# Nanobody design against a GIY-YIG nuclease family protein

The target is a GIY-YIG nuclease family protein from Alphaproteobacteria: MVRTFHVYILTSVNRNVMYVGVTNNLENRLAEHRSGKGSAFTRRYQVHTLVHAEEYQYIEDAIAREKEIKGWRRSKKDALIEVTNPSWADLFETMVVIDPSLRSG

Starting nanobody (the binder), numbered sequentially along its chain: QVQLVESGGGLVQPGGSLRLSCAASGSISSLVRVGWYRQAPGEQRESVASMYSDGVADYADSVKGRFTISRDNAKNTVALQMNSLKPEDTAVYYCHADKLINYIVKAYWGQGTQVTVSS

Modelled complex:
């Protein structure tokens, strides 16, 4: 059995607020954020647009990457997103539309 | 799957130089990021140098001006030229690649090559 972990970046719709997180179940964690059960911060600022995601096999690697990204200036976080998702599309919506097998159930 | 194989590590005196090389299976032009990480005993793995698909290179502050990342798309390799080496550069160095698969970045790692800087 292969466990996977994701480091992800959420933004508000206007991109003014960012949240960097790590999870062992990206789909479930995104549903929590979008339903207002994620954290007080993401609920208060409506931070639920998934703009970047990275997959890791080991939790230690994911935690180290999360800490690395959290330490970056905003412009460096923006640059990362521009390389992988230049339209700043909501990747959760895009992933489910393109590959419905990513949907649980 | 991306397989990465490093070479060029070894023992070197302070102030010396080494050139690390990484051969990739598959085309490196299809990868969103390639680069080098290092891990010293008891520490977290840290980014050393990376290069994005647009050719922009990024370096850790501790290595700027001393290390140079390059890639050769024809030879399908990534290299790290390390000059003015210091004892604090001692670590296992890992070749690293990111591939975008279904809008998720997947990380791939080599097995690592030891670099030891000691007098």
């Amino acid at each position: 059995m292969v466990r996977t972990f994701h480091v992800y970046i959420l933004t508000s719709v206007n991109r003014n607020v960012m949240y960097v997180g790590v999870t062992n179940n990206l789909e479930n964690r995104l549903a929590e954020h979008r339903s207002g059960k994620g954290s007080a911060f993401t609920r208060r600022y409506q931070v639920h647009t998934l703009v970047h995601a990275e997959e890791y096999q080991y939790i230690e690697d994911a935690i180290a990457r999360e800490k690395e990204i959290k330490g970056w200036r905003r412009s460096k976080k923006d640059a990362l997103i521009e390389v992988t998702n230049p339209s700043w599309a909501d990747l959760f919506e895009t992933m489910v539309v393109i590959d419905p097998s990513l949907r649980s159930g | 799957q991306v397989q990465l194989v490093e070479s060029g590590g070894g023992l070197v005196q302070p102030g010396g130089s080494l050139r690390l090389s990484c051969a990739a299976s598959g085309s490196i032009s299809s990868l969103v990021r390639v680069g080098w990480y290092r891990q010293a005993p008891g520490e977290q793995r840290e980014s050393v140098a990376s290069m994005y698909s647009d050719g922009v290179a990024d370096y850790a502050d501790s290595v700027k001006g001393r290390f140079t990342i390059s890639r050769d798309n024809a030879k399908n390799t990534v290299a790290l030229q390390m000059n003015s080496l210091k004892p604090e550069d001692t670590a296992v160095y890992y070749c690293h690649a990111d591939k975008l698969i279904n809008y998720i970045v997947k990380a791939y790692w080599g097995q690592g090559t030891q670099v030891t800087v000691s007098s």

Every structure and binding outcome here comes from prediction, and none from measurement.

## Round 1: R33Y

Predicted affinity for the target after R33Y: sharply reduced. In CDR1 of the binder, R33 sits close to target R65, where the like charges might be expected to repel. Yet with tyrosine the binder has no reliable placement on the target, and the contacts do not explain why. The starting sequence remains the working design.

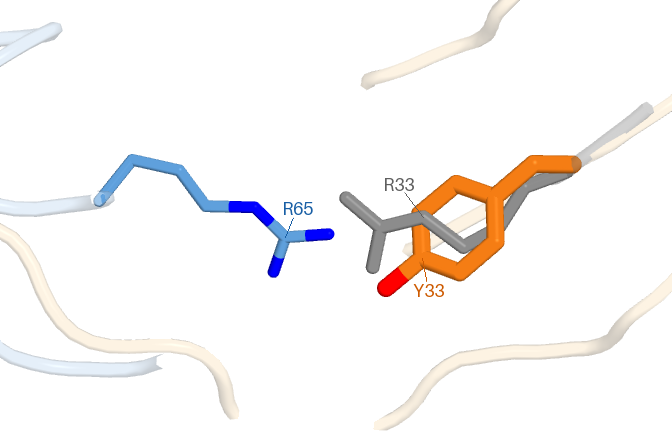
R33Y near target R65, with the variant overlaid on the earlier design's pose; in close-ups the old side chain is gray, the new one orange and target residues blue. The close-ups each come from a single predicted structure, whose polar contacts are dashed; the description keeps to bonds found in a majority of the models.

## Round 2: V105I

V105I is probably a neutral change. This CDR3 residue forms backbone-to-backbone hydrogen bonds with target strand residues A53 and E55 and rests against target E54 and T84. Isoleucine, also β-branched and suited to strands, preserves all of this, though binder K106 loses its packing and salt bridge with target E55. The swap is not kept.

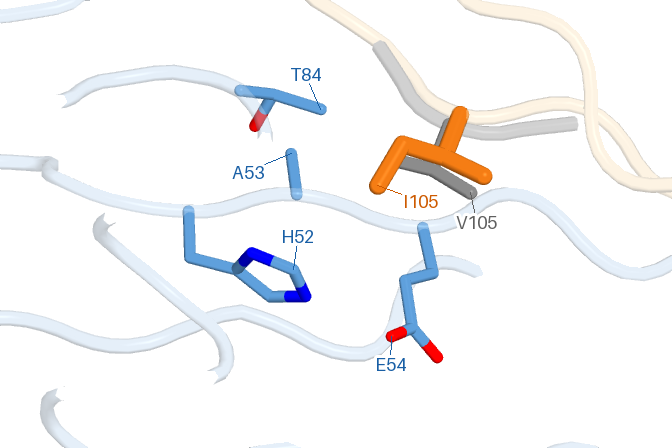
V105I with target H52, A53, E54 and T84.

## Round 3: Y52F

Were the binder to take on Y52F, the predicted result would be essentially no change in binding. In CDR2, Y52 lies against target helix residues L80 and V83, while phenylalanine holds only L80. The hydroxyl seems to matter little on this hydrophobic patch. Y52 stays.

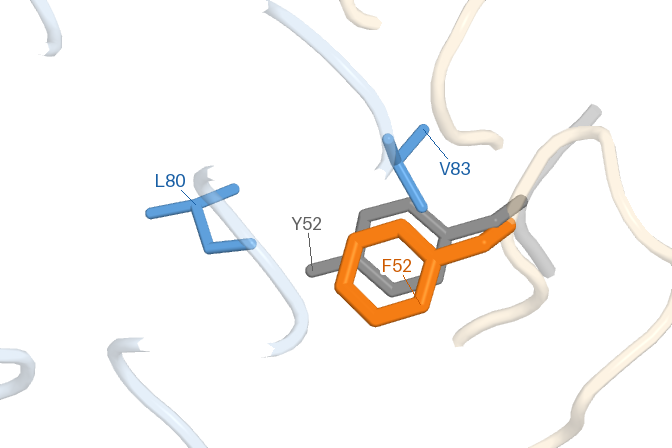
Y52F with target L80 and V83.

## Round 4: Y103G

Under Y103G, the computed affinity moves upward. The CDR3 tyrosine packs against target L91, T94 and I98, whereas glycine only grazes L91. Binder I104 also loses contact with target H6, E54 and E55. Lost contacts do not explain a gain, but glycine's flexibility may let the loop settle with less strain. G103 enters the working design.

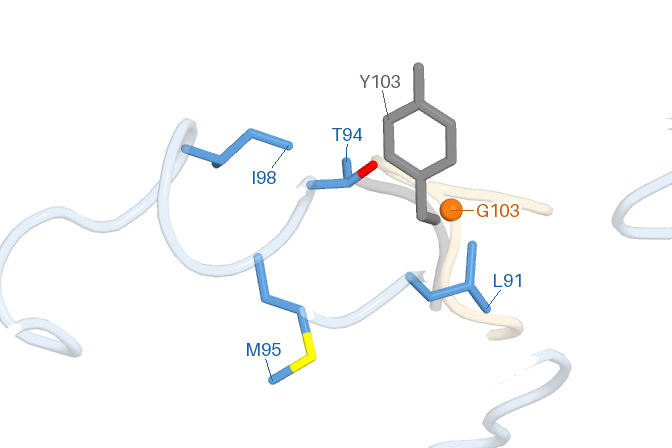
Y103G with target L91, T94, M95 and I98.

## Round 5: I104L

As a variant of the working design, I104L is predicted to be a much weaker binder. In CDR3, I104 rests on target A53, and leucine extends this to target E55 and M95. Elsewhere, binder framework residue R45 loses its salt bridge to target D61, and binder A107 comes off target Y56. The altered branching may shift the whole binder for the sake of local packing. I104 stays.

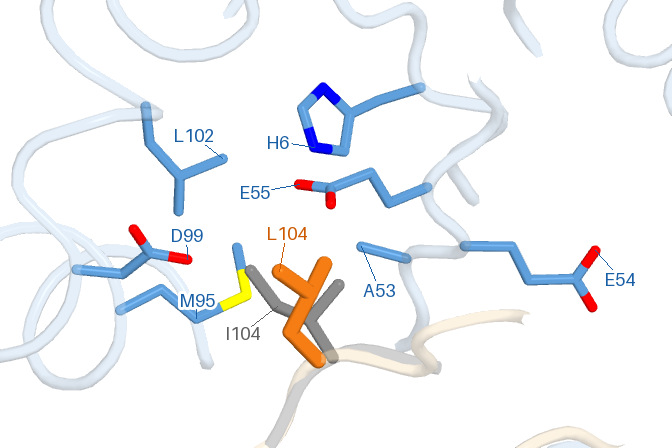
I104L with target H6, A53, E54, E55, M95, D99 and L102.

## Round 6: R33D and L100T

Modelled binding by the R33D and L100T variant trails far behind the working design. Beforehand, binder R33 is near target R65, and L100 in CDR3 just brushes target T84. Aspartate could in principle pair with R65, but the variant has no dependable docked position. The effects of the two swaps cannot be separated, and neither is kept.

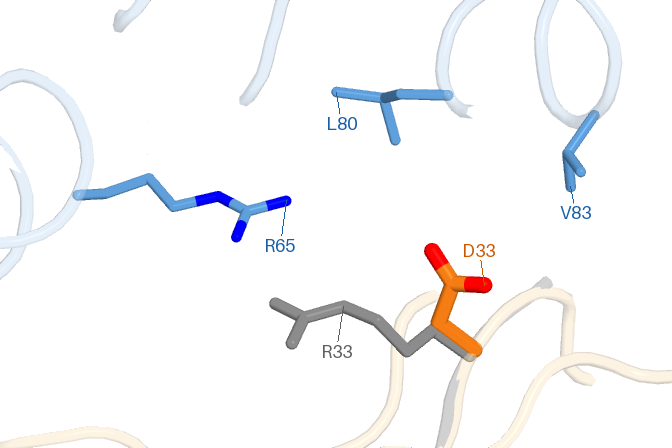
R33D with target R65, L80 and V83, the variant overlaid on the earlier design's pose.

## Round 7: V32Y

Predicted affinity after V32Y: greatly reduced. In CDR1, V32 makes only light contact with target V83 and T84. With tyrosine, no convincing complex forms in the model, perhaps because the ring needs more room than this spot offers. V32 stays.

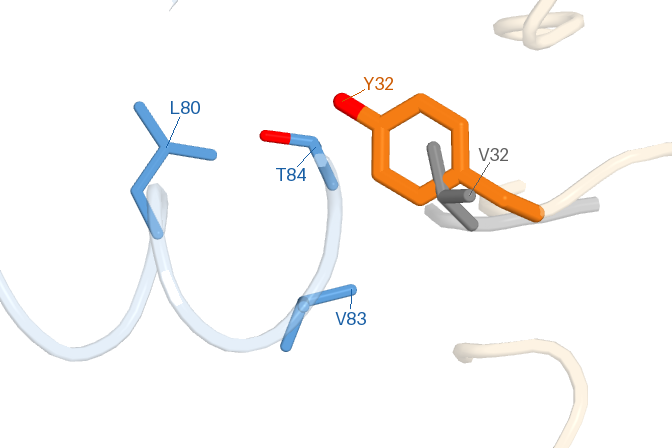
V32Y with target L80, V83 and T84.

## Round 8: I28V and A107V

I28V with A107V probably makes a better binder. Position 28 in CDR1 has no consistent target contact before or after. Position 107 in CDR3 packs against target Y56 either way, and binder V32 now settles onto target V83. Valine may cover the Y56 ring better than alanine, but neither swap is tested alone. Both join the working design.

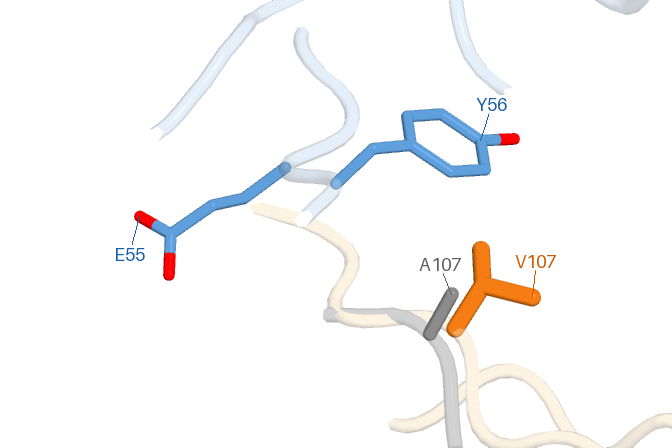
A107V with target E55 and Y56.

## Round 9: R33Y

Were the binder to take on R33Y now, the expected result would be a large loss of binding. As in round 1, replacing the arginine near target R65 leaves the binder's placement uncertain, so the swaps adopted since do not make tyrosine tolerable. R33 stays.

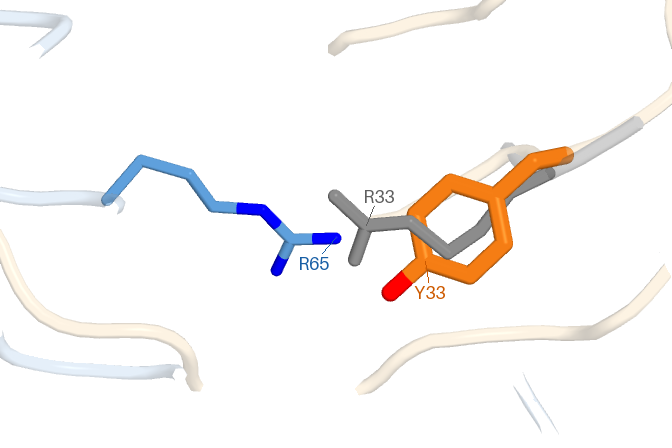
R33Y near target R65, with the variant overlaid on the earlier design's pose.

## Round 10: V105I

Under V105I, the computed affinity moves steeply downward. Isoleucine keeps valine's backbone hydrogen bonds to target A53 and E55 and its packing on target E54. It adds contact with target T84, while binder V32 loses target V83. The same swap is neutral in round 2, so the current interface may have less room for an extra carbon. V105 stays.

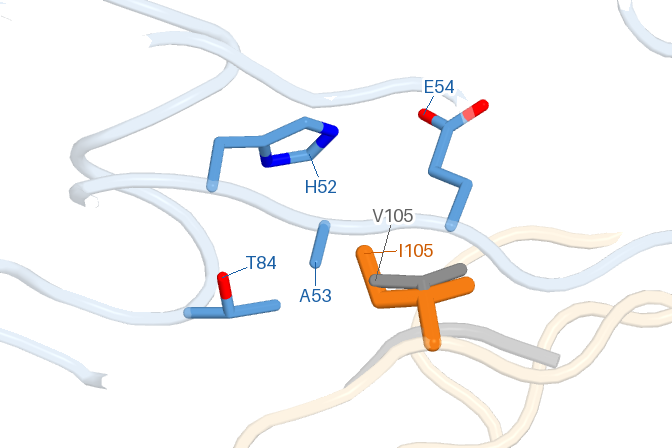
V105I with target H52, A53, E54 and T84.

## Round 11: R33W

As a variant of the working design, R33W is predicted to bind far more weakly. Tryptophan removes the like-charge pairing with target R65 and offers a ring that could stack with it, yet the model cannot place the binder with any certainty. Arginine may have a role that its contacts do not reveal, and it stays.

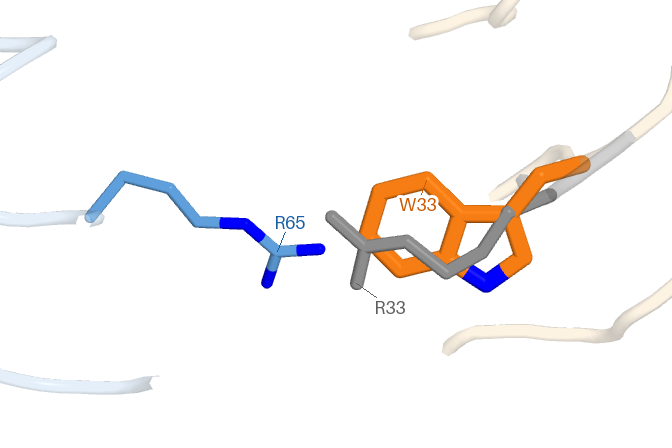
R33W near target R65.

## Round 12: D54N

Modelled binding by the D54N variant surpasses that of the working design. Both side chains at this CDR2 position just skim target V83, and binder Y52 loses its contact with target L80. No new contact accounts for the gain, but a neutral amide may be easier than a carboxylate to hold beside a hydrophobic surface. N54 is carried forward.

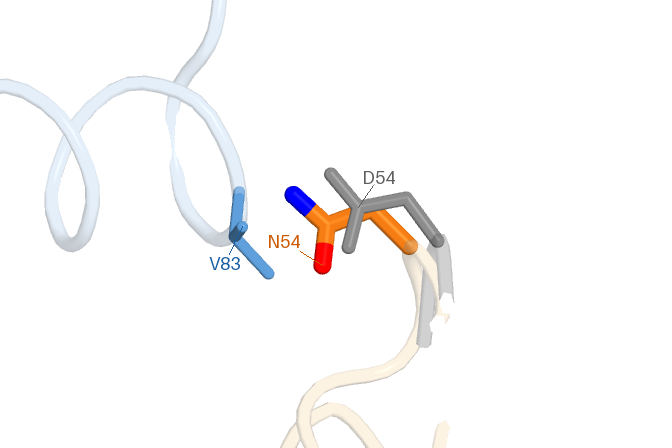
D54N beside target V83.

## Round 13: L100A

Predicted affinity after L100A: reduced. In the working design, binder L100 now packs against target T84, and alanine makes no lasting contact with the target. The shorter side chain presumably cannot reach the helix. L100 stays.

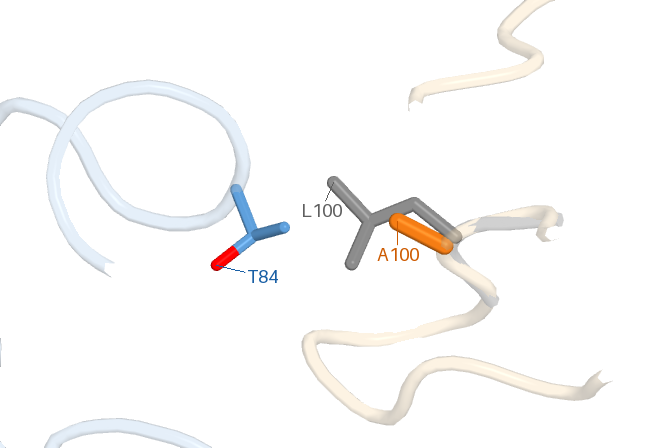
L100A beside target T84.

## Round 14: V107D

V107D probably makes a much worse binder. Valine sits against target Y56, while aspartate only glances off Y56 and target E55. Giving up nonpolar packing and bringing a negative charge near a glutamate are both likely costs. V107 stays.

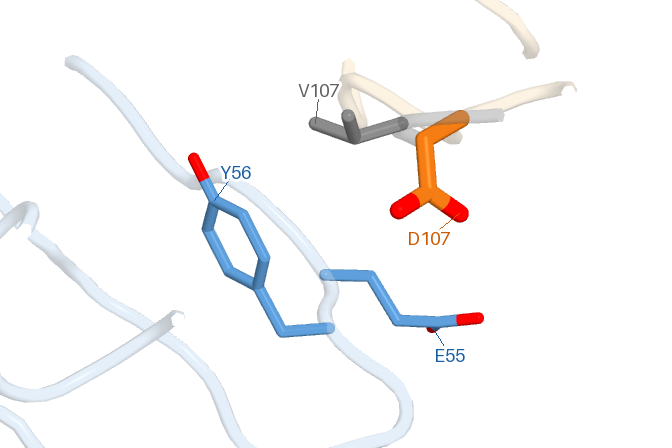
V107D with target E55 and Y56.

## Round 15: Y52L

Were the binder to take on Y52L, the predicted result would be an improvement in binding. At this stage binder Y52 packs only against target V83. Leucine keeps that contact and adds target A79, one helical turn away, which suggests that its forked tip fits the helix better than a flat ring. L52 enters the working design.

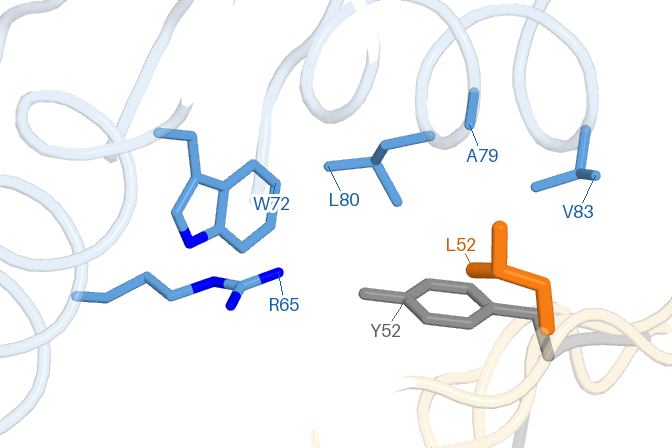
Y52L with target R65, W72, A79, L80 and V83.

## Round 16: R33Y and N54L

Under R33Y with N54L, the computed affinity falls a long way. Beforehand, binder R33 is near target R65 and binder N54 rests on target V83. Afterward, no trustworthy binding arrangement emerges. R33Y alone does the same in earlier rounds, so this says little about leucine at 54. Neither swap is kept.

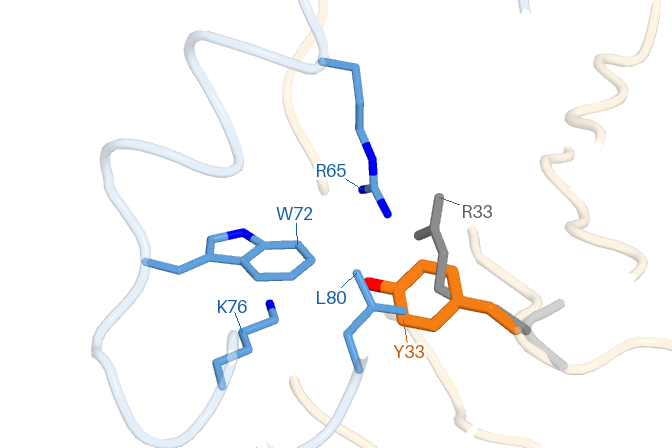
R33Y with target R65, W72, K76 and L80.

## Round 17: L52F

As a variant of the working design, L52F is expected to be a much weaker binder. Phenylalanine holds on to target V83 but exchanges target A79 for L80. Like tyrosine, it misses A79, which supports the idea that this contact contributes to leucine's advantage. L52 stays.

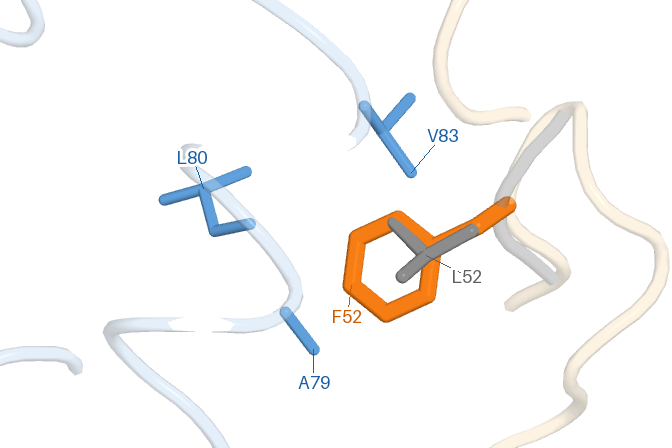
L52F with target A79, L80 and V83.

## Round 18: L52I

Modelled binding by the L52I variant falls well short of the working design. Isoleucine keeps target V83 and loses target A79. It matches leucine in size and hydrophobicity but branches closer to the backbone, so shape is the likely difference. L52 stays.

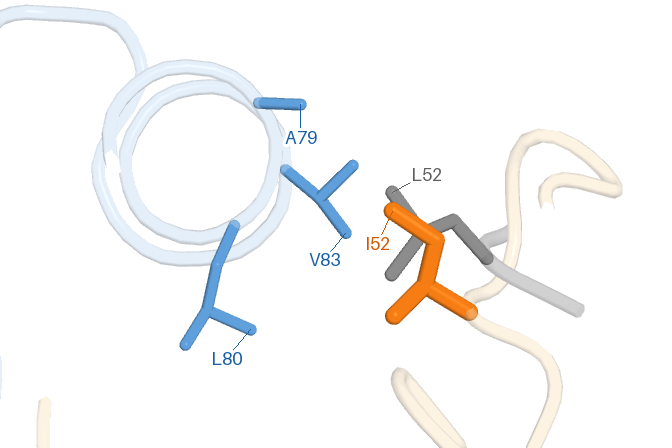
L52I with target A79, L80 and V83.

## Round 19: N54V and I104M

Predicted affinity after N54V with I104M: reduced. Binder position 54 packs on target V83 either way. At 104, isoleucine contacts target A53 and M95, while methionine keeps A53, leaves M95 and spreads over target H6, E54 and E55. Binder V32 gains target V83, but binder R45 loses its salt bridge to target D61. That bridge also breaks with I104L, which hints at position 104, though neither swap is isolated here. Neither is kept.

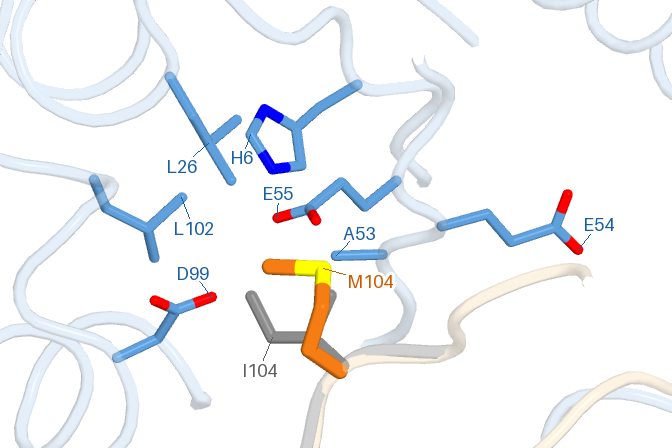
I104M with target H6, L26, A53, E54, E55, D99 and L102.

## The final design

The best design overall comes from round 15 and carries I28V, Y52L, D54N, Y103G and A107V. It is predicted to bind far better than the starting nanobody, and its interface is modelled with confidence.

Final sequence: QVQLVESGGGLVQPGGSLRLSCAASGSVSSLVRVGWYRQAPGEQRESVASMLSNGVADYADSVKGRFTISRDNAKNTVALQMNSLKPEDTAVYYCHADKLINGIVKVYWGQGTQVTVSS

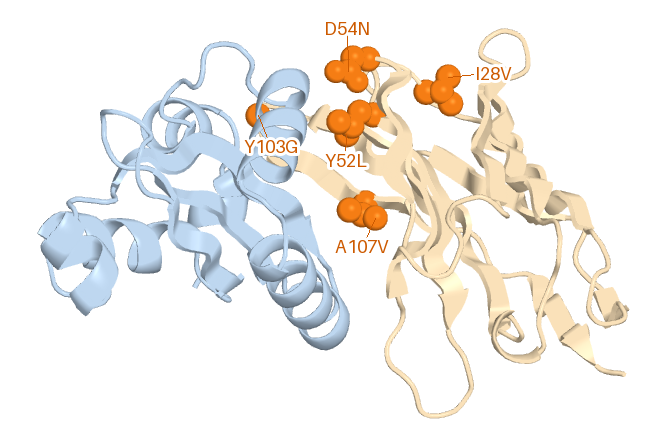
The whole final complex, with the target in pale blue, the binder in pale orange and side chains that differ from the start as orange spheres.

## What this target wants from a binder

The predictions favor a CDR3 that pairs with the target's strand, through backbone hydrogen bonds from binder V105 to target A53 and E55. Around that pairing they favor aliphatic side chains of particular shapes: isoleucine at 104 against target A53 and M95, valine at 105 against target E54 and T84, and valine at 107 on target Y56. Glycine is preferred to tyrosine at 103, while binder N102 packs on target I98.

On the target helix spanning A79 to T84, the models prefer binder L52 against A79 and V83, a neutral N54 beside V83, and V32 and L100 against T84. Polar contacts complete the modelled interface: salt bridges from binder R45 to target D61 and binder D58 to target K76, and a hydrogen bond from binder Y37 to target E68.

The predictions also favor keeping binder R33 despite its closeness to target R65, since every variant that replaces it loses a reliable fit. They disfavor tyrosine at 32, an aromatic ring or isoleucine at 52, alanine at 100, leucine at 104 and aspartate at 107, and isoleucine at 105 is neutral at best. Extra local contact is a poor guide here, especially when it comes with the loss of contacts elsewhere.